The target is a pyocin activator PrtN family protein from Roseobacteraceae, with the sequence MQTIFMLMGRYDARVMVPLEAVRQDFFPELSLNLLKTKTDSGEIPLVVTRLGSSQKSGRMVHVKDLADFLDEQVKKARTEARRKAA

The starting binder is a nanobody, numbered sequentially and not by an antibody scheme, with the sequence QVQLAESGGGLVQPGGSLRLSCSASGGSAFLIAMGWYRQAPGKQRELVASIILFIDGATNYADSVKGRFTISRDNVEKRVYLEMNNLKPEDTAVYYCNAQGIWGDYWGQGTQVTVSS

In silico complex, binder last:
Amino acid sequence: MQTIFMLMGRYDARVMVPLEAVRQDFFPELSLNLLKTKTDSGEIPLVVTRLGSSQKSGRMVHVKDLADFLDEQVKKARTEARRKAA
Amino acid sequence: QVQLAESGGGLVQPGGSLRLSCSASGGSAFLIAMGWYRQAPGKQRELVASIILFIDGATNYADSVKGRFTISRDNVEKRVYLEMNNLKPEDTAVYYCNAQGIWGDYWGQGTQVTVSS
Repeated sequence: MQTIFMLMGRYDARVMVPLEAVRQDFFPELSLNLLKTKTDSGEIPLVVTRLGSSQKSGRMVHVKDLADFLDEQVKKARTEARRKAA
Repeated sequence: QVQLAESGGGLVQPGGSLRLSCSASGGSAFLIAMGWYRQAPGKQRELVASIILFIDGATNYADSVKGRFTISRDNVEKRVYLEMNNLKPEDTAVYYCNAQGIWGDYWGQGTQVTVSS
């Protein structure tokens, strides 16, 4: 819930944002091509929508799907704090 | 790749205070959380304190340090602090900084804290 409101503020209430914008904000260590590869393969479980029918068509991310992805990372971080304390 | 550097450890008398610092450098990785863990000789590593960097700054503390230790973050840099007050001999350990990214964890080399009269 709180995550979705933060993202709406960041992206000026857009529902869909370009994958490059998401990369700059949350995956700055990856190139765009590498992010495409990892999201296509499912290694990064972020839902990406391709607009249009060609490989050159823009890749977009629904802000709700981004919020869900980020909330899962926070949940993992809280869980892993206990595991790292072995 | 992110690298973590701890500082602020040392020798202090019981009842004293220390402030540990940890900075993240060496890349542009997005960090979800940072925290402090400690390990005394012959004991298991334990969580001391953690803070969620991304959303709400929620903190978590081990019961043994609640009310005495405070984790906080720098507003501008990827840096966290551990303010340790009313230190006790049982707080003696190597303190490790941890950062949680999307890809996994990063660990510092550790800083020794010794509480002895």

All structures, and all judgments of whether a change raises, lowers or preserves binding, are computed rather than measured.

The first mutant changes the binder's alanine 29 to phenylalanine and phenylalanine 54 to threonine. In the parent, meaning the best design so far, Ala29 grazes target Pro28 and Glu29, while Phe54 in CDR2 nestles among target Thr3, Met6, Phe26, Leu70 and Val74. With these substitutions introduced, predicted affinity falls sharply, and the parent is kept. No reliable pose emerges, but threonine is plausibly too small and polar for this largely hydrophobic patch.

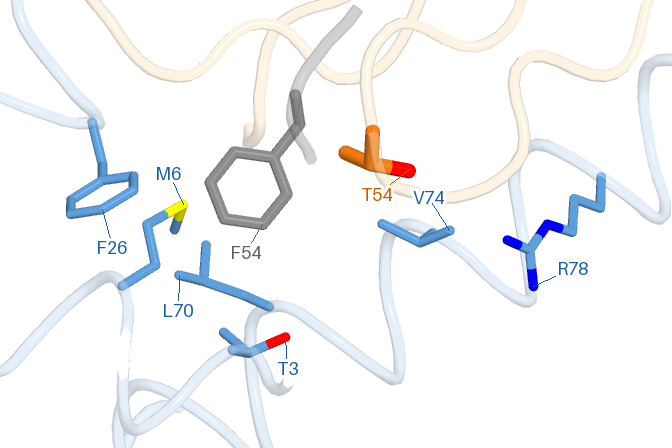
Phenylalanine 54 to threonine beside target Met6, Phe26, Leu70 and Val74, with the old side chain gray, the new one orange and target residues blue. Throughout, dashed lines are the polar contacts of just the one model drawn; the text follows the consensus of the predictions, so the two can differ.

The next mutant changes isoleucine 55 to tyrosine and aspartate 105 to glutamate. Ile55 rests against target Gln2 and Thr3, and Asp105 in CDR3 forms a salt bridge with target Lys84. Owing to this pair, the modelled complex weakens. Its geometry is uncertain, so either the bulkier ring or the longer acid could be responsible.

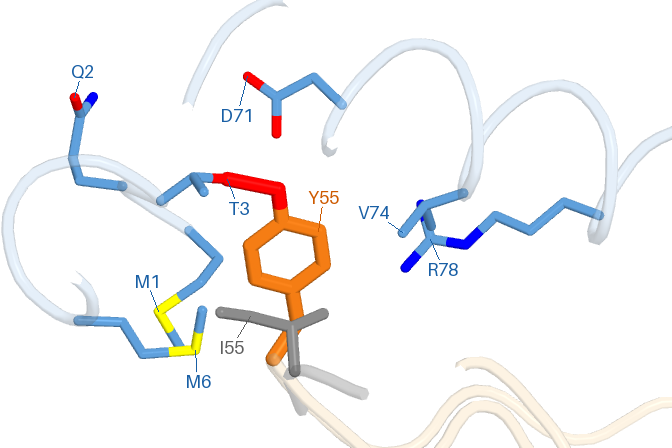
Isoleucine 55 to tyrosine near target Gln2, Thr3, Met6 and Val74.

Within CDR3, glutamine 100 to glutamate is paired with tryptophan 103 to aspartate. Gln100 touches target Ala77 and hydrogen-bonds to Lys84; Trp103 hydrogen-bonds to target Glu29 and lies against it, Leu30, Lys38, Glu43 and Ile44. If both are introduced, the computed verdict for binding is impairment. The new contacts cannot be assigned, although an aspartate would offer little nonpolar surface and might repel target Glu29.

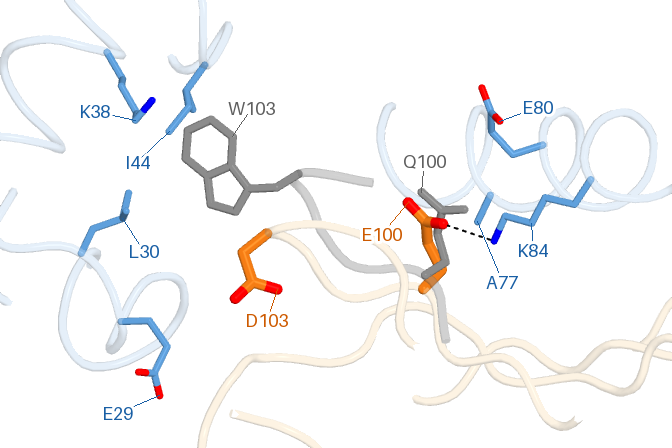
Tryptophan 103 to aspartate and glutamine 100 to glutamate, with target Glu29, Leu30, Ala77 and Lys84.

Another mutant combines aspartate 56 to threonine, isoleucine 102 to histidine, tryptophan 103 to histidine and aspartate 105 to tryptophan. The aspartates pair with target Arg78 and Lys84, respectively, while Ile102 meets target Phe27 and Phe69, and Trp103 covers the surface around target Leu30. Once these changes are made, the nanobody is predicted to be a much weaker binder. It has no dependable pose, perhaps because salt bridges and hydrophobic packing are given up together.

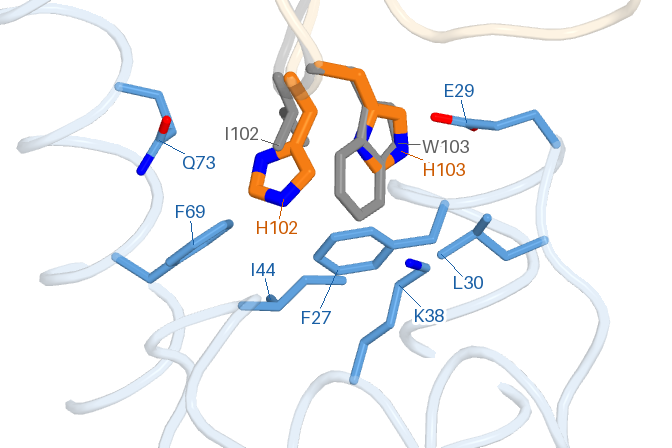
Tryptophan 103 to histidine and isoleucine 102 to histidine, overlaid on the parent's pose near target Phe27, Leu30, Ile44 and Phe69.

Phenylalanine 30 to isoleucine is then tried with isoleucine 55 to valine. Phe30, in CDR1, leans on target Phe26, and Ile55 lies by target Gln2 and Thr3. With both introduced, computed affinity drops steeply. The model does not settle on an interface, but loss of the contact between aromatic rings is a reasonable suspect.

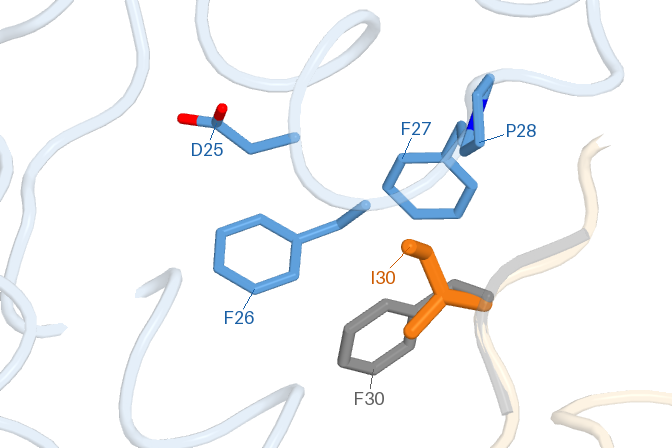
Phenylalanine 30 to isoleucine, placed on the parent's pose beside target Asp25, Phe26, Phe27 and Pro28.

The following mutant carries alanine 29 to leucine, phenylalanine 30 to valine, phenylalanine 54 to threonine and isoleucine 102 to methionine. Ala29 only brushes the target, whereas the others cover a hydrophobic surface that includes target Met6, Phe26, Phe27 and Phe69. Owing to these substitutions, the complex is expected to weaken greatly. No trustworthy pose is available, and the removal of both binder rings is a likely but unisolated cause.

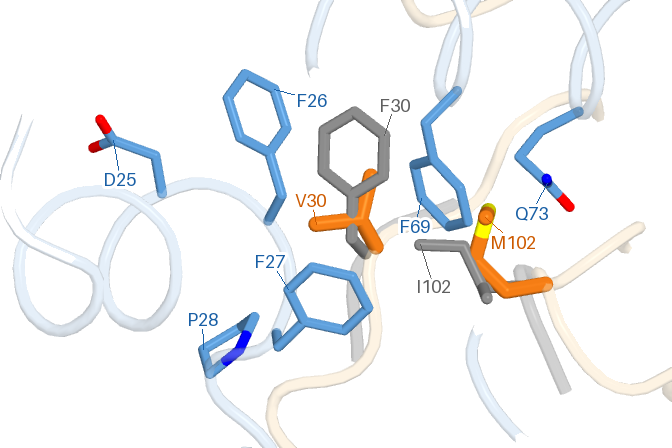
Isoleucine 102 to methionine and phenylalanine 30 to valine, superimposed on the parent's pose with target Phe26, Phe27 and Phe69.

Phenylalanine 30 to isoleucine returns alongside tryptophan 103 to glutamine, replacing the rings that meet target Phe26 and the area around target Leu30 and Ile44. If this pair is introduced, the prediction is impaired binding. The contacts are unresolved, though reduced nonpolar coverage could account for the result.

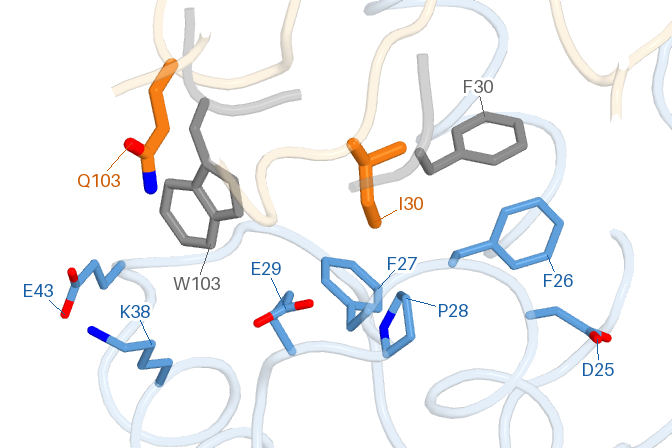
Tryptophan 103 to glutamine and phenylalanine 30 to isoleucine, with target Phe26, Glu29, Lys38 and Glu43.

Aspartate 56 to leucine, made alone, alters the CDR2 residue that forms a salt bridge with target Arg78. Once it is introduced, the nanobody becomes a weaker binder in the model. Leucine cannot be placed with confidence, but it carries no charge, which suggests that the ion pair is useful in this parent.

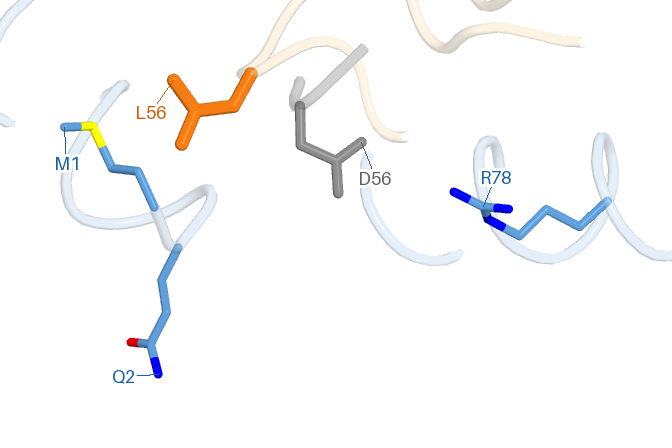
Aspartate 56 to leucine near target Met1, Gln2 and Arg78.

Alanine 29 to leucine, phenylalanine 30 to alanine and isoleucine 32 to proline, all in CDR1, are combined with aspartate 105 to methionine. Ala29 skims target Pro28 and Glu29, Phe30 meets target Phe26, Ile32 touches target Gln73 and Val74, and Asp105 pairs with target Lys84. With this set introduced, predicted affinity falls markedly. No clear binding mode remains; the lost ring, the lost charge and a loop constrained by proline may all contribute.

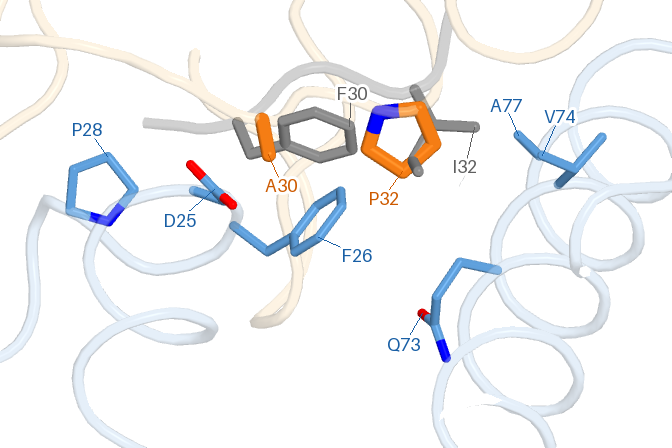
Isoleucine 32 to proline and phenylalanine 30 to alanine, with target Phe26, Gln73 and Val74.

A further mutant changes phenylalanine 30 to tyrosine, isoleucine 32 to leucine, isoleucine 55 to valine and asparagine 98 to alanine. The first three lie against target residues including Phe26, Val74 and Thr3, respectively, and Asn98 hydrogen-bonds to target Lys84. Owing to these changes, the computed complex weakens. Alanine cannot supply that side-chain hydrogen bond, but the pose is too uncertain to single it out.

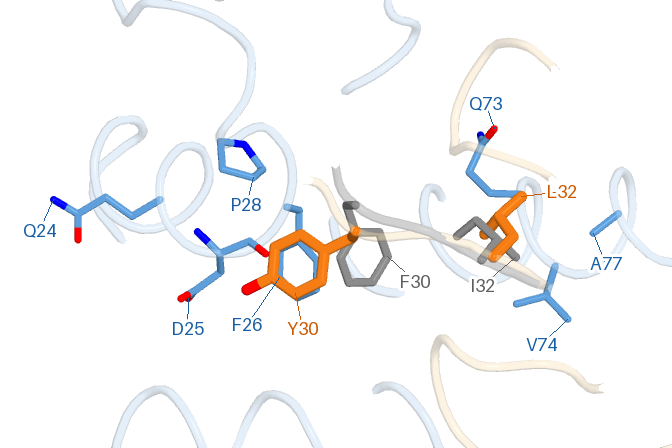
Phenylalanine 30 to tyrosine and isoleucine 32 to leucine, laid over the parent's pose by target Phe26, Gln73 and Val74.

Next come phenylalanine 54 to glutamate, isoleucine 55 to histidine, asparagine 98 to glutamine and tryptophan 103 to isoleucine. The original residues contact the target around Met6, Thr3, Lys84 and Leu30, respectively. If all are introduced, the modelled verdict is impairment. Placing a charge against the hydrophobic patch is a plausible cause, though no reliable structure supports it.

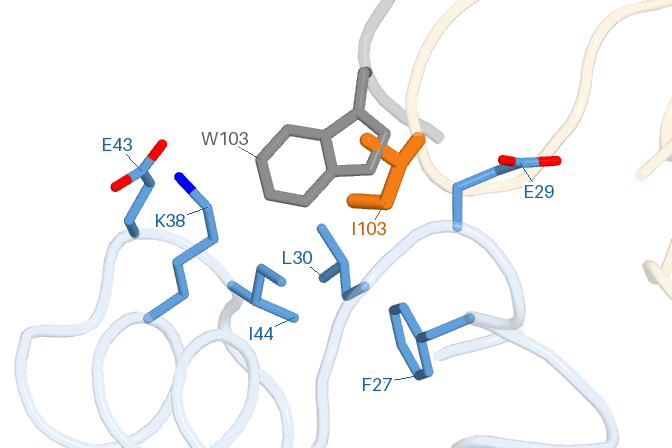
Tryptophan 103 to isoleucine among target Phe27, Glu29, Leu30 and Ile44.

Isoleucine 55 to proline is tested by itself, at the position touching target Gln2 and Thr3. Once it is introduced, the nanobody is predicted to bind about as well as before, and the starting design remains the parent. Pro55 contacts target Val74 instead, while binder Trp103 loses its hydrogen bond and packing with target Glu29. These gains and losses may roughly cancel.

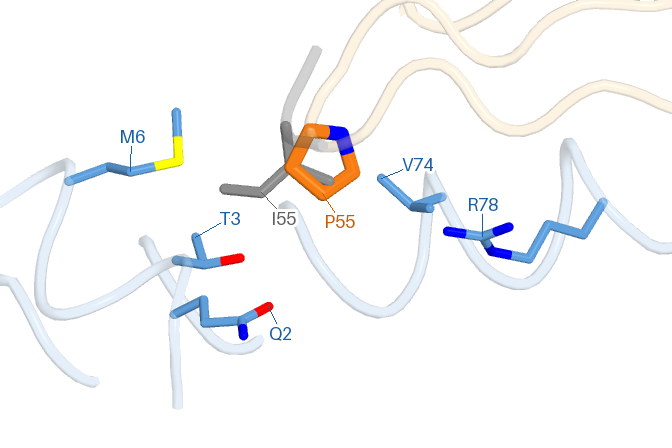
Isoleucine 55 to proline near target Gln2, Thr3 and Val74.

Phenylalanine 30 to valine is combined with phenylalanine 54 to tyrosine. Both original rings touch target Phe26, and Phe54 also meets target Thr3, Met6, Leu70 and Val74. With these substitutions introduced, computed affinity falls far below the parent's. The new contacts are uncertain, but valine may be too short to cover target Phe26, and the tyrosine hydroxyl may be costly to bury in a nonpolar patch.

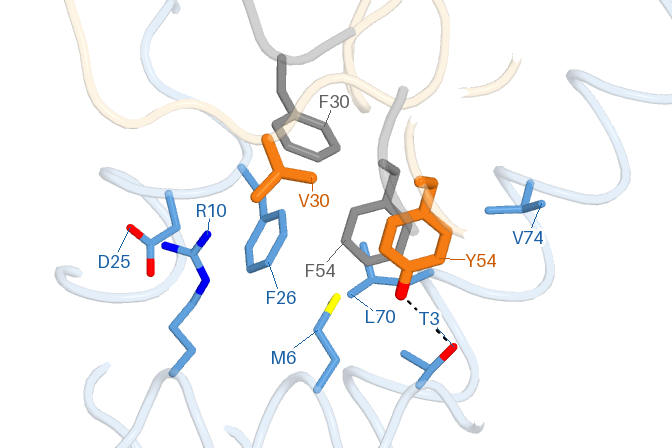
Phenylalanine 54 to tyrosine and phenylalanine 30 to valine, with target Met6, Phe26, Leu70 and Val74.

Alanine 33 to methionine is paired with isoleucine 102 to leucine. Ala33, in CDR1, scarcely reaches target Ala77, and Ile102 sits against target Phe27 and Phe69. Owing to this pair, the modelled complex strengthens, and the mutant becomes the parent. Met33 lies along target Ala77 and Ala81, while Leu102 keeps the earlier partners and adds target Phe26, Leu70 and Gln73. Binder Ile55 loses target Gln2, and binder Trp103 loses target Glu29. Methionine's reach and leucine's different branching probably improve packing enough to outweigh those losses, although their contributions cannot be separated.

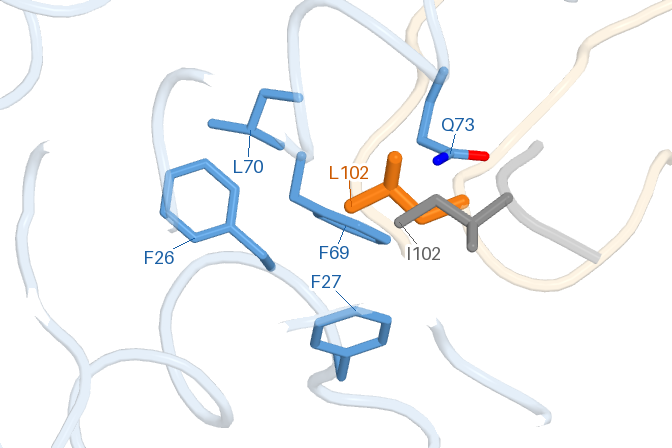
Isoleucine 102 to leucine among target Phe26, Phe27, Phe69, Leu70 and Gln73.

Tryptophan 103 to leucine is made alone in this parent, where Trp103 lies against target Leu30, Lys38, Glu43 and Ile44. If it is introduced, the predicted verdict for binding is a large improvement, and the substitution is carried forward. Leu103 keeps target Leu30 and Ile44, gains Phe27 and Glu29, and leaves Lys38 and Glu43. The compact side chain probably fits the nonpolar part of these loops better than the broad indole does. The similar isoleucine appeared earlier in a mutant predicted to bind more weakly, but in a different parent and with three other substitutions that could have masked a benefit.

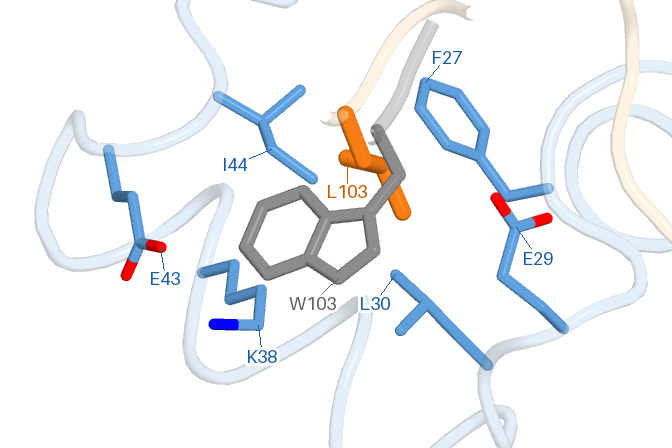
Tryptophan 103 to leucine beside target Phe27, Glu29, Leu30 and Ile44.

Serine 28 to lysine, isoleucine 52 to leucine, isoleucine 55 to proline and glutamine 100 to valine together span all three CDRs. In the parent, Ser28 touches target Pro28, Ile52 meets target Val74 and Arg78, Ile55 rests on target Thr3, and Gln100 hydrogen-bonds to target Lys84. Once these are introduced, the nanobody is predicted to be a tighter binder, and all four are kept. Lys28 and Leu52 retain their predecessors' partners, Pro55 settles against target Met6 and Val74, and Val100 gives up the hydrogen bond, only skimming target Ala77 and Lys84. Binder Ile32 also gains contact with target Ala77. Closer nonpolar packing along the target's helices may explain the gain, but no single substitution can be credited, and proline alone made little difference in the starting design.

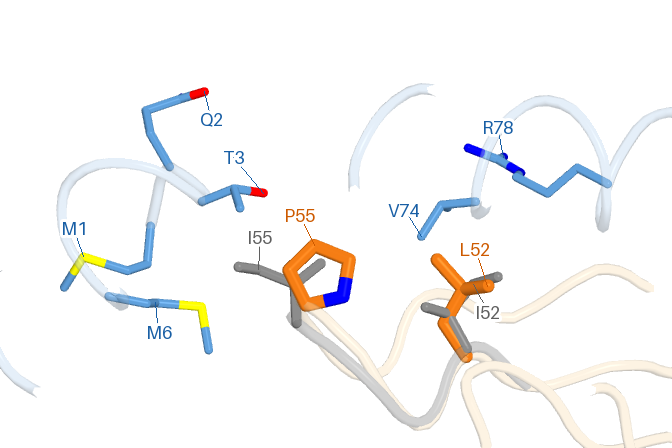
Isoleucine 55 to proline and isoleucine 52 to leucine, with target Thr3, Met6, Val74 and Arg78.

This mutant is the best design overall, with a confidently modelled interface and predicted binding far better than at the start. It carries Lys28, Met33, Leu52, Pro55, Val100, Leu102 and Leu103, and has the sequence QVQLAESGGGLVQPGGSLRLSCSASGGKAFLIMMGWYRQAPGKQRELVASILLFPDGATNYADSVKGRFTISRDNVEKRVYLEMNNLKPEDTAVYYCNAVGLLGDYWGQGTQVTVSS

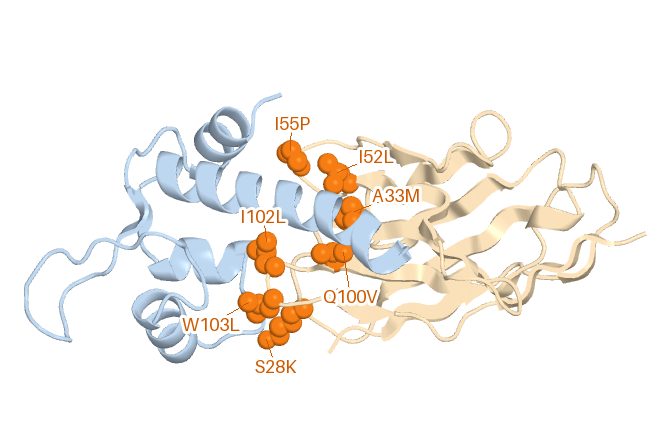
The final complex, with the target pale blue, the binder pale orange and the side chains that differ from the start as orange spheres.

The predictions favor a binder that covers this target's hydrophobic face with closely fitting nonpolar side chains. In CDR3, that means leucine at 102, against target Phe26, Phe27, Phe69 and Leu70, and leucine at 103, against target Phe27, Leu30 and Ile44; the latter is the only gain traced to a single substitution. Phenylalanine is favored at binder positions 30, beside target Phe26, and 54, beside target Met6 and Leu70, while binder Ile32, Met33, Leu52 and Pro55 line the helix bearing target Val74 and Ala77. The polar contacts center on target Lys84, which takes a salt bridge from binder Asp105 and a hydrogen bond from binder Asn98, with framework Tyr37, Arg45 and Trp107 around it.

The predictions disfavor replacing the binder's Phe30, Phe54, Asn98 or Asp105, or putting polar or charged side chains at 102 and 103, although all that evidence comes from combined substitutions. Aspartate is also favored over leucine at binder position 56 in the starting design, even though its salt bridge is not among the final contacts.